# Side-chain swaps in a minibinder against a SEA domain-containing protein

The target, a SEA domain-containing protein from the Patescibacteria group: MNMTKLLKQGDFFKSSDLSLAVTISLWFPLDLIDKTNPKRAEFIFKREQGLDELVESYWSGKLRIEPKQFTSQMRIIKSRLYEN

The starting design, a 74-residue minibinder: EEEEDDDMTQNEIWEKFFKLFDKVMDAYFSGDKKKAKAVIDEAMKELEKLAEKAPDGFAEFFFQLLLQMKAEVS

This is the structural model for those sequences.
């Protein structure tokens, strides 16, 4: 279901999954955090070559991330999430 | 309040999550391996509770990360 909607040939990939968003942002810049719904922020990335494959690797459990990189990036995303 | 309550926002879940990881990060980078192990063990228990209330999938990578960090301080 979500896989098909994620492939809706738009220019953007969107997800409200925090760990996925931090993961993607290690390789692709986070374009925008959509806070229109305060109960469910969405992380928005421009679709670029390799993004869909990264997301697939994340969901299949095959993706390895260096812990220091992940935690550092998480602090950056947290800062973006609460910026005014 | 209750986990079925619509007032539990994504921001509230994430805030608890960020506090959890800030605590772990402080302990992990402190250089005190015994403290880091204890904080990470406590954090894994708290993460299980948060994972029950959170959107699907977000906690699983955090579990793997905590396990890796615990192994490094062991």
């Amino acid at each position: 279901m979500n896989m098909t909607k994620l492939l809706k040939q738009g220019d953007f990939f969107k997800s409200s999954d925090l760990s996925l968003a931090v993961t993607i942002s290690l390789w692709f810049p986070l374009d925008l955090i959509d806070k229109t719904n305060p109960k469910r922020a969405e992380f928005i990335f421009k679709r670029e070559q390799g993004l869909d494959e990264l997301v697939e690797s994340y969901w299949s459990g095959k993706l390895r991330i260096e812990p220091k990189q992940f935690t550092s990036q998480m602090r950056i995303i947290k800062s973006r999430l609460y910026e005014n | 309040e209750e986990e079925e309550d619509d007032d539990m926002t994504q921001n509230e879940i994430w805030e608890k999550f960020f506090k959890l990881f800030d605590k772990v990060m402080d302990a992990y980078f402190s250089g005190d391996k015994k403290k880091a192990k204890a904080v990470i063990d406590e954090a894994m228990k708290e993460l299980e509770k948060l994972a029950e209330k959170a959107p699907d999938g977000f906690a699983e990578f955090f579990f793997q990360l905590l396990l890796q960090m615990k192994a490094e301080v062991s």

The site on the target is mostly helical. It offers a hydrophobic surface around Leu18, Phe70 and Met74, the charged side chains of Glu66, Lys68, Arg75 and Lys78, and a loop running from Asn37 to Ala41. The binder meets it with helices 1 and 3.

All structures and binding changes here come from a computational model's assessment of each interface, not from measurement. Each mutant is compared with the parent, the best design up to that point.

1. F29E and L65I alter binder Phe29, which grazes target Lys68, and Leu65, which rests on target Pro67 and Phe70. The pair is predicted to stabilize the complex and becomes the parent. The new side chains keep the same neighbours, so contacts explain little, though glutamate plausibly suits a nearby lysine better than phenylalanine does.

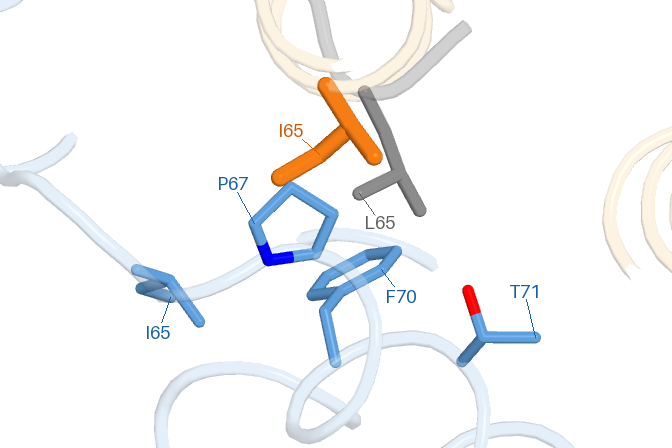
L65I beside target Pro67 and Phe70, with the old side chain gray, the new one orange and target residues blue. Here and below, any dashes link polar atoms that lie close in one sampled model; a bond that most other predictions lack is treated as absent in the text.

2. F21M, D22N and E72R come together. Binder Phe21 lies against target Met74, Asp22 forms a salt bridge with target Arg75, and Glu72 brushes target Pro67. The mutant is predicted to destabilize the complex and is dropped. Met21 adds target Thr71 and Arg72 pairs with target Glu66, but Asn22 only hydrogen-bonds to Arg75. Losing that charge pairing may outweigh the gains.

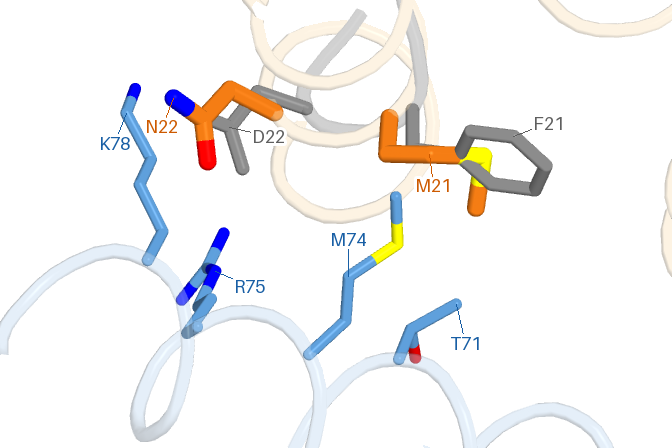
F21M and D22N with target Thr71, Met74, Arg75 and Lys78.

3. The swaps are Q10Y, M25L and D56E. Binder Gln10 touches target Arg40 and hydrogen-bonds to the Ala41 backbone, Met25 meets target Lys68 and Thr71, and Asp56 has no steady partner. Together they are predicted to stabilize the complex, and all carry forward. Tyr10 lies against target Ser16 and Arg40, Leu25 against Thr71 and Arg75, while Glu56 stays unengaged. Better packing at 10 or 25 is a plausible cause.

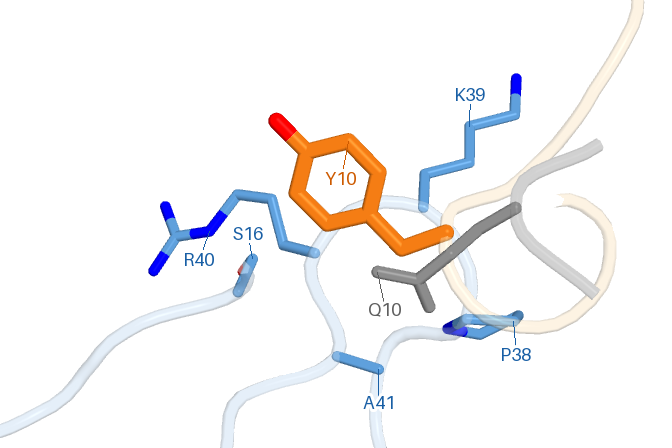
Q10Y near target Ser16, Arg40 and Ala41.

4. E29R and I65V replace binder Glu29, now salt-bridged to target Lys68, and Ile65, which contacts target Pro67 and Phe70. Strong destabilization of the complex is predicted, so the parent stands. The model cannot place this mutant reliably. Arginine may repel Lys68, and the shorter valine may leave a gap.

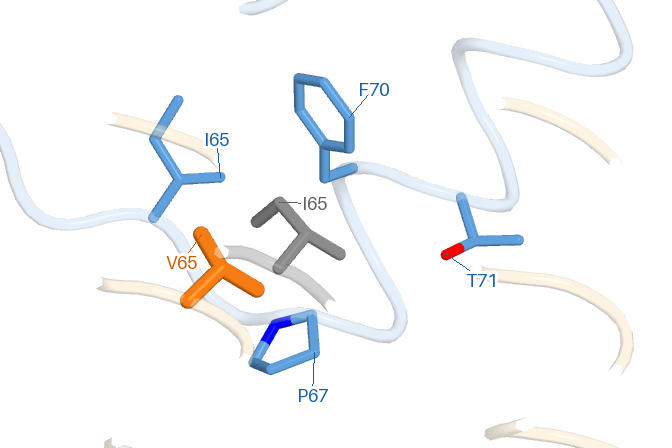
I65V near target Pro67 and Phe70.

5. W14L and F61P exchange two aromatic residues. Binder Trp14 hydrogen-bonds to the target's Ser16 backbone and spans a patch including Leu18, Phe43 and Leu81; binder Phe61 touches target Ser19, Tyr58, Ile65 and Phe70. The swaps are predicted to stabilize the complex and are kept. Leu14 retains only Leu18 and Pro61 only Ser19, but binder Tyr10 and Asn11 gain hydrogen bonds to the backbone of target Ser16 and Ala41, respectively. Less bulk may let the binder seat better.

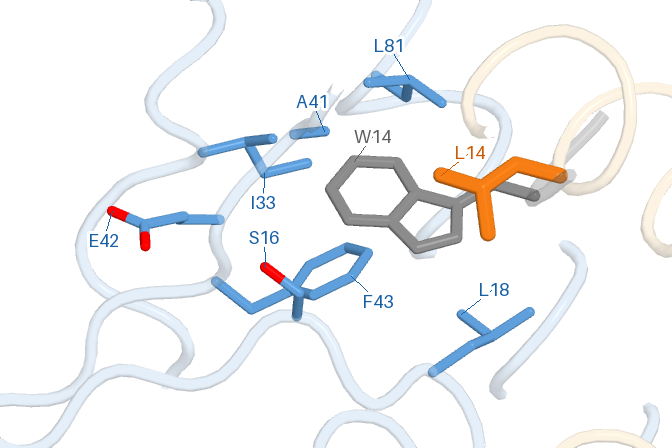
W14L among target Ser16, Leu18, Phe43 and Leu81.

6. In F21M with L25H, the outgoing binder Phe21 covers target Thr71 and Met74, and Leu25 touches target Thr71, Ser72 and Arg75. This mutant is predicted to destabilize the complex greatly and is set aside. His25 keeps its neighbours and adds a hydrogen bond to Thr71, while Met21 loses Thr71. The missing phenyl ring or the cost of burying a polar histidine could be responsible.

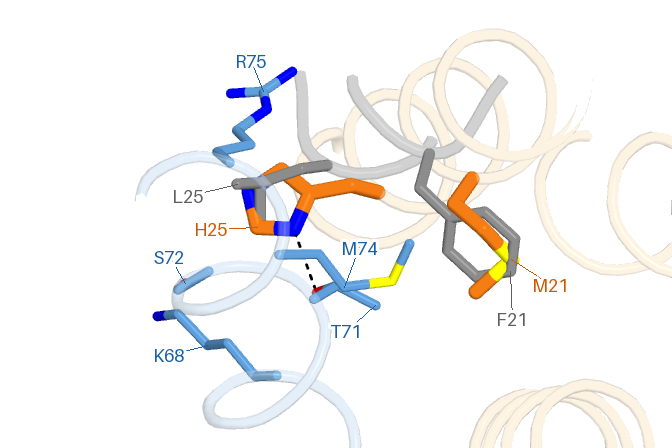
L25H and F21M with target Thr71, Ser72, Met74 and Arg75.

7. N11D, F21M and Y28W all fall in helix 1. Binder Asn11 hydrogen-bonds to the backbone of target Pro38 and Ala41, Phe21 covers target Thr71 and Met74, and Tyr28 leans on target Lys68. The prediction is a much less stable complex, leaving the parent in place. Asp11 has no steady partner, Met21 loses Thr71, and Trp28 only skims Lys68. Aspartate cannot donate hydrogen bonds as asparagine does, which probably contributes.

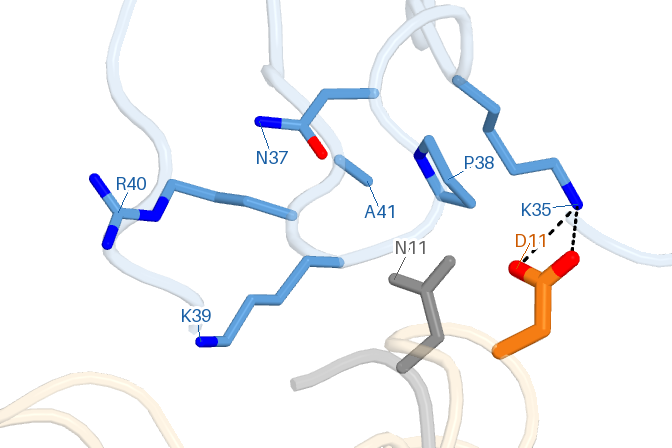
N11D beside the target loop from Asn37 to Ala41.

8. E29W and I65S act on the binder glutamate paired with target Lys68 and the isoleucine against target Pro67 and Phe70. They are predicted to destabilize the complex severely and are discarded. No dependable binding arrangement emerges. Tryptophan cannot form the salt bridge, and small, polar serine is probably a poor match for those nonpolar rings.

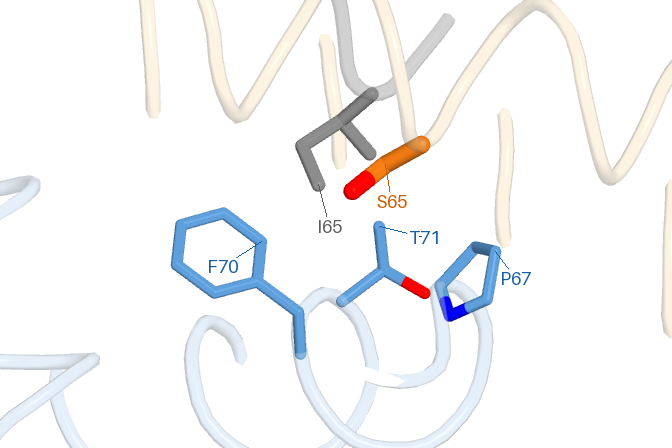
I65S near target Pro67, Phe70 and Thr71.

9. N11D and F21M return without Y28W, again replacing binder Asn11 at the target's Pro38 and Ala41 backbone and Phe21 over target Thr71 and Met74. A large loss of complex stability is predicted, and the parent stays. Met21 keeps both neighbours this time, but Asp11 merely brushes target Pro38 and Tyr82. The lost hydrogen bonds are the likelier cause, although neither swap is tested alone.

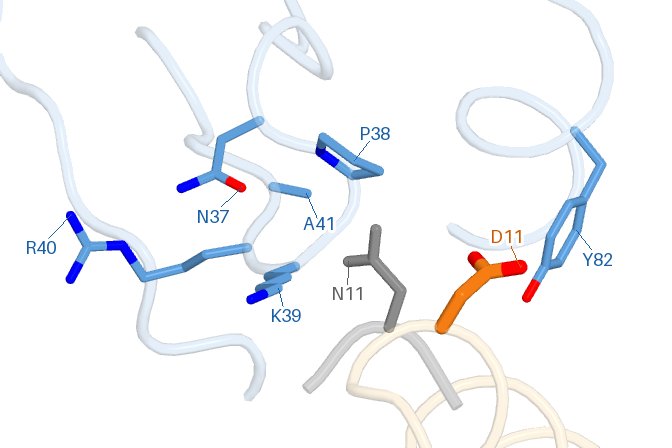
N11D with target Pro38, Lys39, Ala41 and Tyr82.

10. L14K and F21Y change binder Leu14, against target Leu18, and Phe21, against target Thr71 and Met74. The combination is predicted to destabilize the complex sharply and goes no further. Its placement is too uncertain to read contacts from. Burying either a charge or a hydroxyl on this hydrophobic surface could be costly.

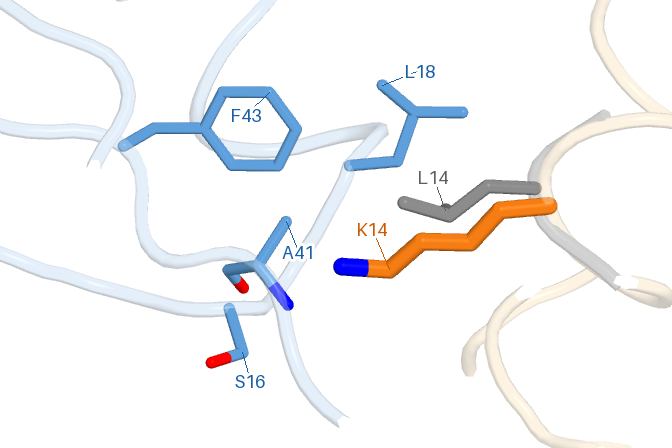
L14K, laid onto the parent's pose, near target Leu18 and Phe43.

11. D22Y and Y28W replace binder Asp22, salt-bridged to target Arg75 and Lys78, and Tyr28, beside target Lys68. Here the complex is predicted to be heavily destabilized, so neither is kept. The model finds no trustworthy fit. Tyrosine removes the negative charge facing those basic side chains, and the added bulk at either position may also interfere.

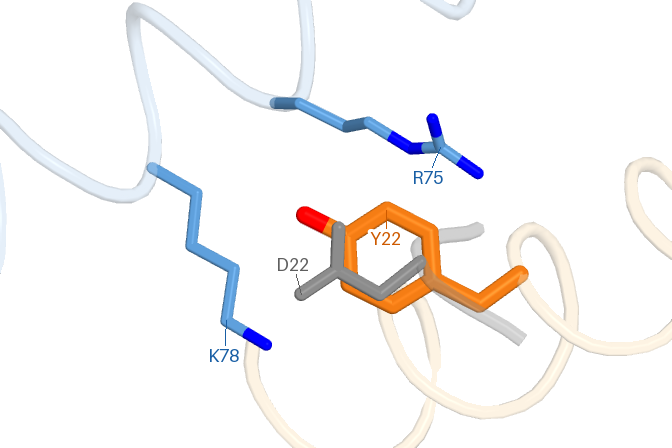
D22Y facing target Arg75 and Lys78.

12. F17K and D22S involve binder Phe17, in faint contact with target Leu18 and Met74, and Asp22, paired with target Arg75 and Lys78. The mutant is predicted to destabilize the complex drastically, and the parent remains. Its position on the target is unresolved. Serine cannot supply the salt bridges, and lysine brings charge toward hydrophobic residues; either could matter.

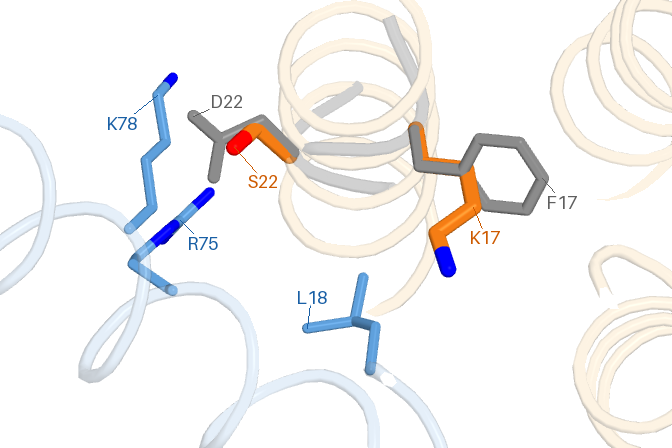
F17K and D22S, laid onto the parent's pose, with target Leu18, Arg75 and Lys78.

13. F17V alone shrinks the binder residue that grazes target Leu18 and Met74. It is predicted to stabilize the complex and gives the new parent. Val17 touches them just as lightly, but binder Phe21 now reaches target Phe70, Met69 meets target Thr71, and Asn11 gains a backbone hydrogen bond with target Lys39. The benefit seems indirect, with a smaller nonpolar residue letting others settle in.

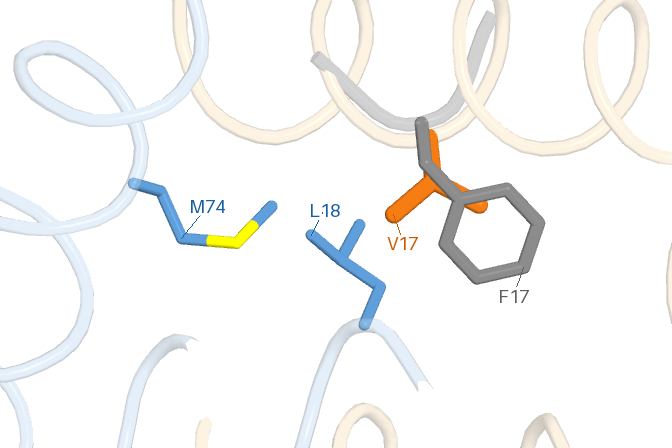
F17V near target Leu18 and Met74.

14. P61V and F62V alter binder Pro61, against target Ser19, and Phe62, which spans target Leu18, Ser19, Phe70 and Met74. Destabilization of the complex is predicted, and both are dropped. Val61 contacts target Tyr58 instead, and Val62 keeps only Phe70. Valine is probably too small to cover the patch under the phenyl ring.

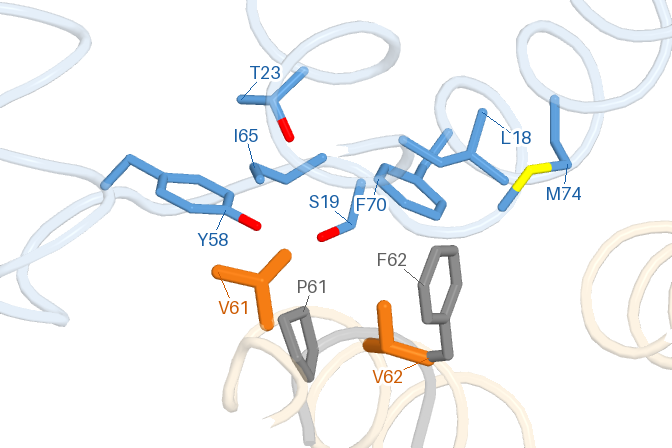
F62V and P61V with target Leu18, Ser19, Tyr58, Phe70 and Met74.

15. L14Y is a single swap of binder Leu14, which now touches target Leu18 and Phe43. It is predicted to destabilize the complex, so leucine stays. Tyr14 adds target Leu81 and a hydrogen bond to the Ser16 backbone, but binder Tyr10 loses its own bond to Ser16. As may be true of the original tryptophan, a large ring seems to gain contacts at its neighbours' expense.

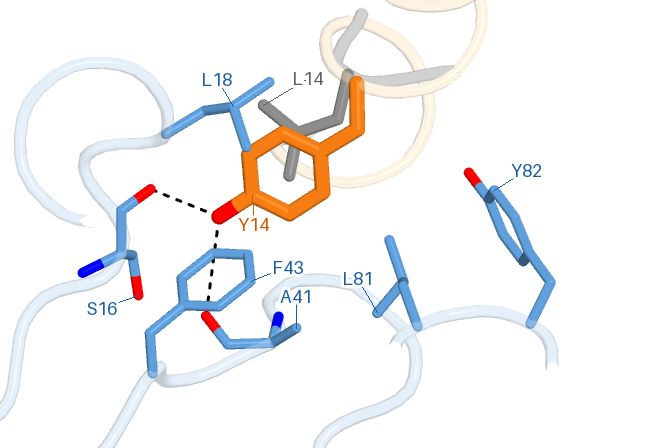
L14Y among target Ser16, Leu18, Phe43 and Leu81.

16. F21L and E72W replace binder Phe21, over target Phe70, Thr71 and Met74, and Glu72, near the like-charged target Glu66. The resulting complex is predicted to be far less stable, and the parent holds. Leu21 reaches only Met74, Trp72 finds no steady partner, and binder Asn11 loses contacts with target Lys39 and Arg40. Relieving the repulsion apparently cannot offset the lost packing.

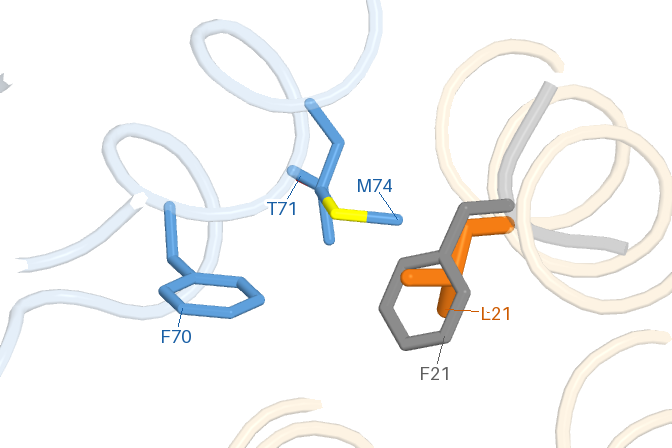
F21L with target Phe70, Thr71 and Met74.

17. D22E and D26E lengthen binder Asp22, salt-bridged to target Arg75 and Lys78, and Asp26, salt-bridged to Arg75. The pair is predicted to destabilize the complex and is not retained. Glu22 keeps only Lys78, and Glu26 has no steady contact. Charge is unchanged, so the extra length probably misplaces the carboxylates relative to Arg75.

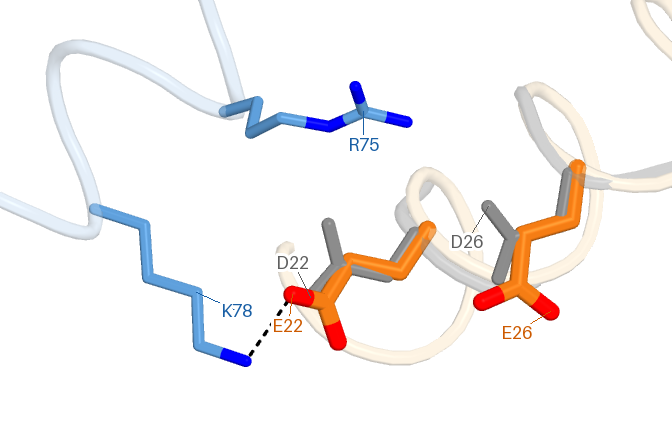
D22E and D26E facing target Arg75 and Lys78.

18. E15A and E72R remove two binder acids: Glu15, which skims target Tyr82, and Glu72, close to target Glu66. This mutant is predicted to stabilize the complex and becomes the parent. Ala15 remains peripheral, while Arg72 forms a salt bridge with Glu66 and rests on target Pro67. Turning repulsion into attraction is the likely gain, suggesting that the other swaps account for the loss in mutant 2.

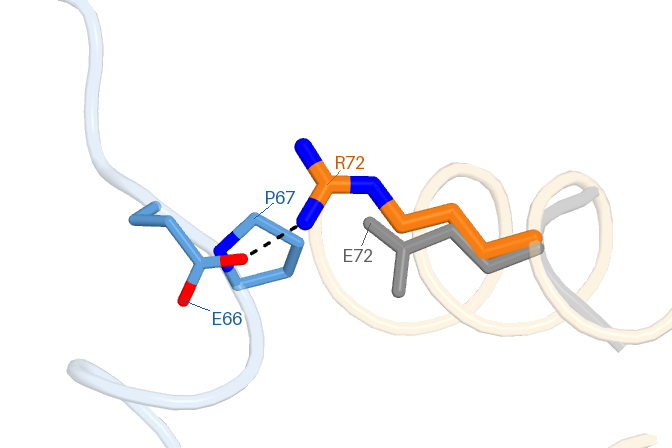
E72R beside target Glu66 and Pro67.

19. F21L and E29D change binder Phe21, over target Phe70, Thr71 and Met74, and Glu29, which both lies along and pairs with target Lys68. They are predicted to destabilize the complex, and the parent is kept. Leu21 again touches only Met74, while Asp29 preserves the salt bridge but not the packing. Reduced coverage at either position may explain the result.

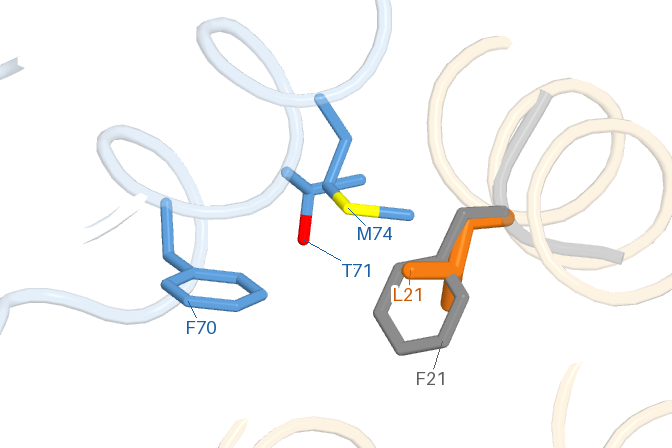
F21L near target Phe70, Thr71 and Met74.

Mutant 18 is the best design overall, with a confidently modelled interface and a complex predicted to be far more stable than the starting one. It carries Q10Y, W14L, E15A, F17V, M25L, F29E, D56E, F61P, L65I and E72R.

Its sequence: EEEEDDDMTYNEILAKVFKLFDKVLDAYESGDKKKAKAVIDEAMKELEKLAEKAPEGFAEPFFQILLQMKARVS

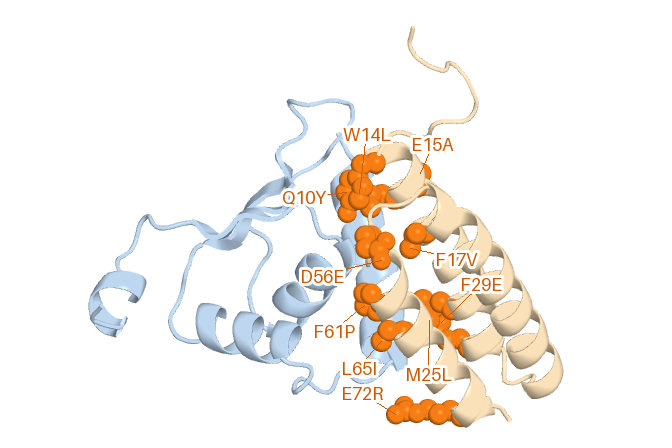
The final complex, with the target pale blue, the binder pale orange and side chains that differ from the start as orange spheres.

For this target, the predictions favor a hydrophobic centre with matched charges around it. Binder Phe18, never varied, joins Phe21 and Phe62 in covering the target surface around Leu18, Phe70 and Met74. Leucine suits binder positions 14 and 25, isoleucine 65, and a small nonpolar residue 17. At the target's loop, the favored binder residues are Tyr10 for packing and Asn11 for hydrogen bonds to the backbone. For charge pairing, the predictions favor short acids at binder 22 and 26 facing target Arg75, glutamate at 29 facing Lys68, and arginine at 72 facing Glu66.

They argue against replacing Phe21 or Asn11, shrinking residues 62 or 65, placing a large ring at 14, neutralizing or lengthening Asp22, and putting polar groups into the hydrophobic centre. Only F17V and L14Y are tested alone, so the other preferences are inferred from combined swaps and modelled contacts.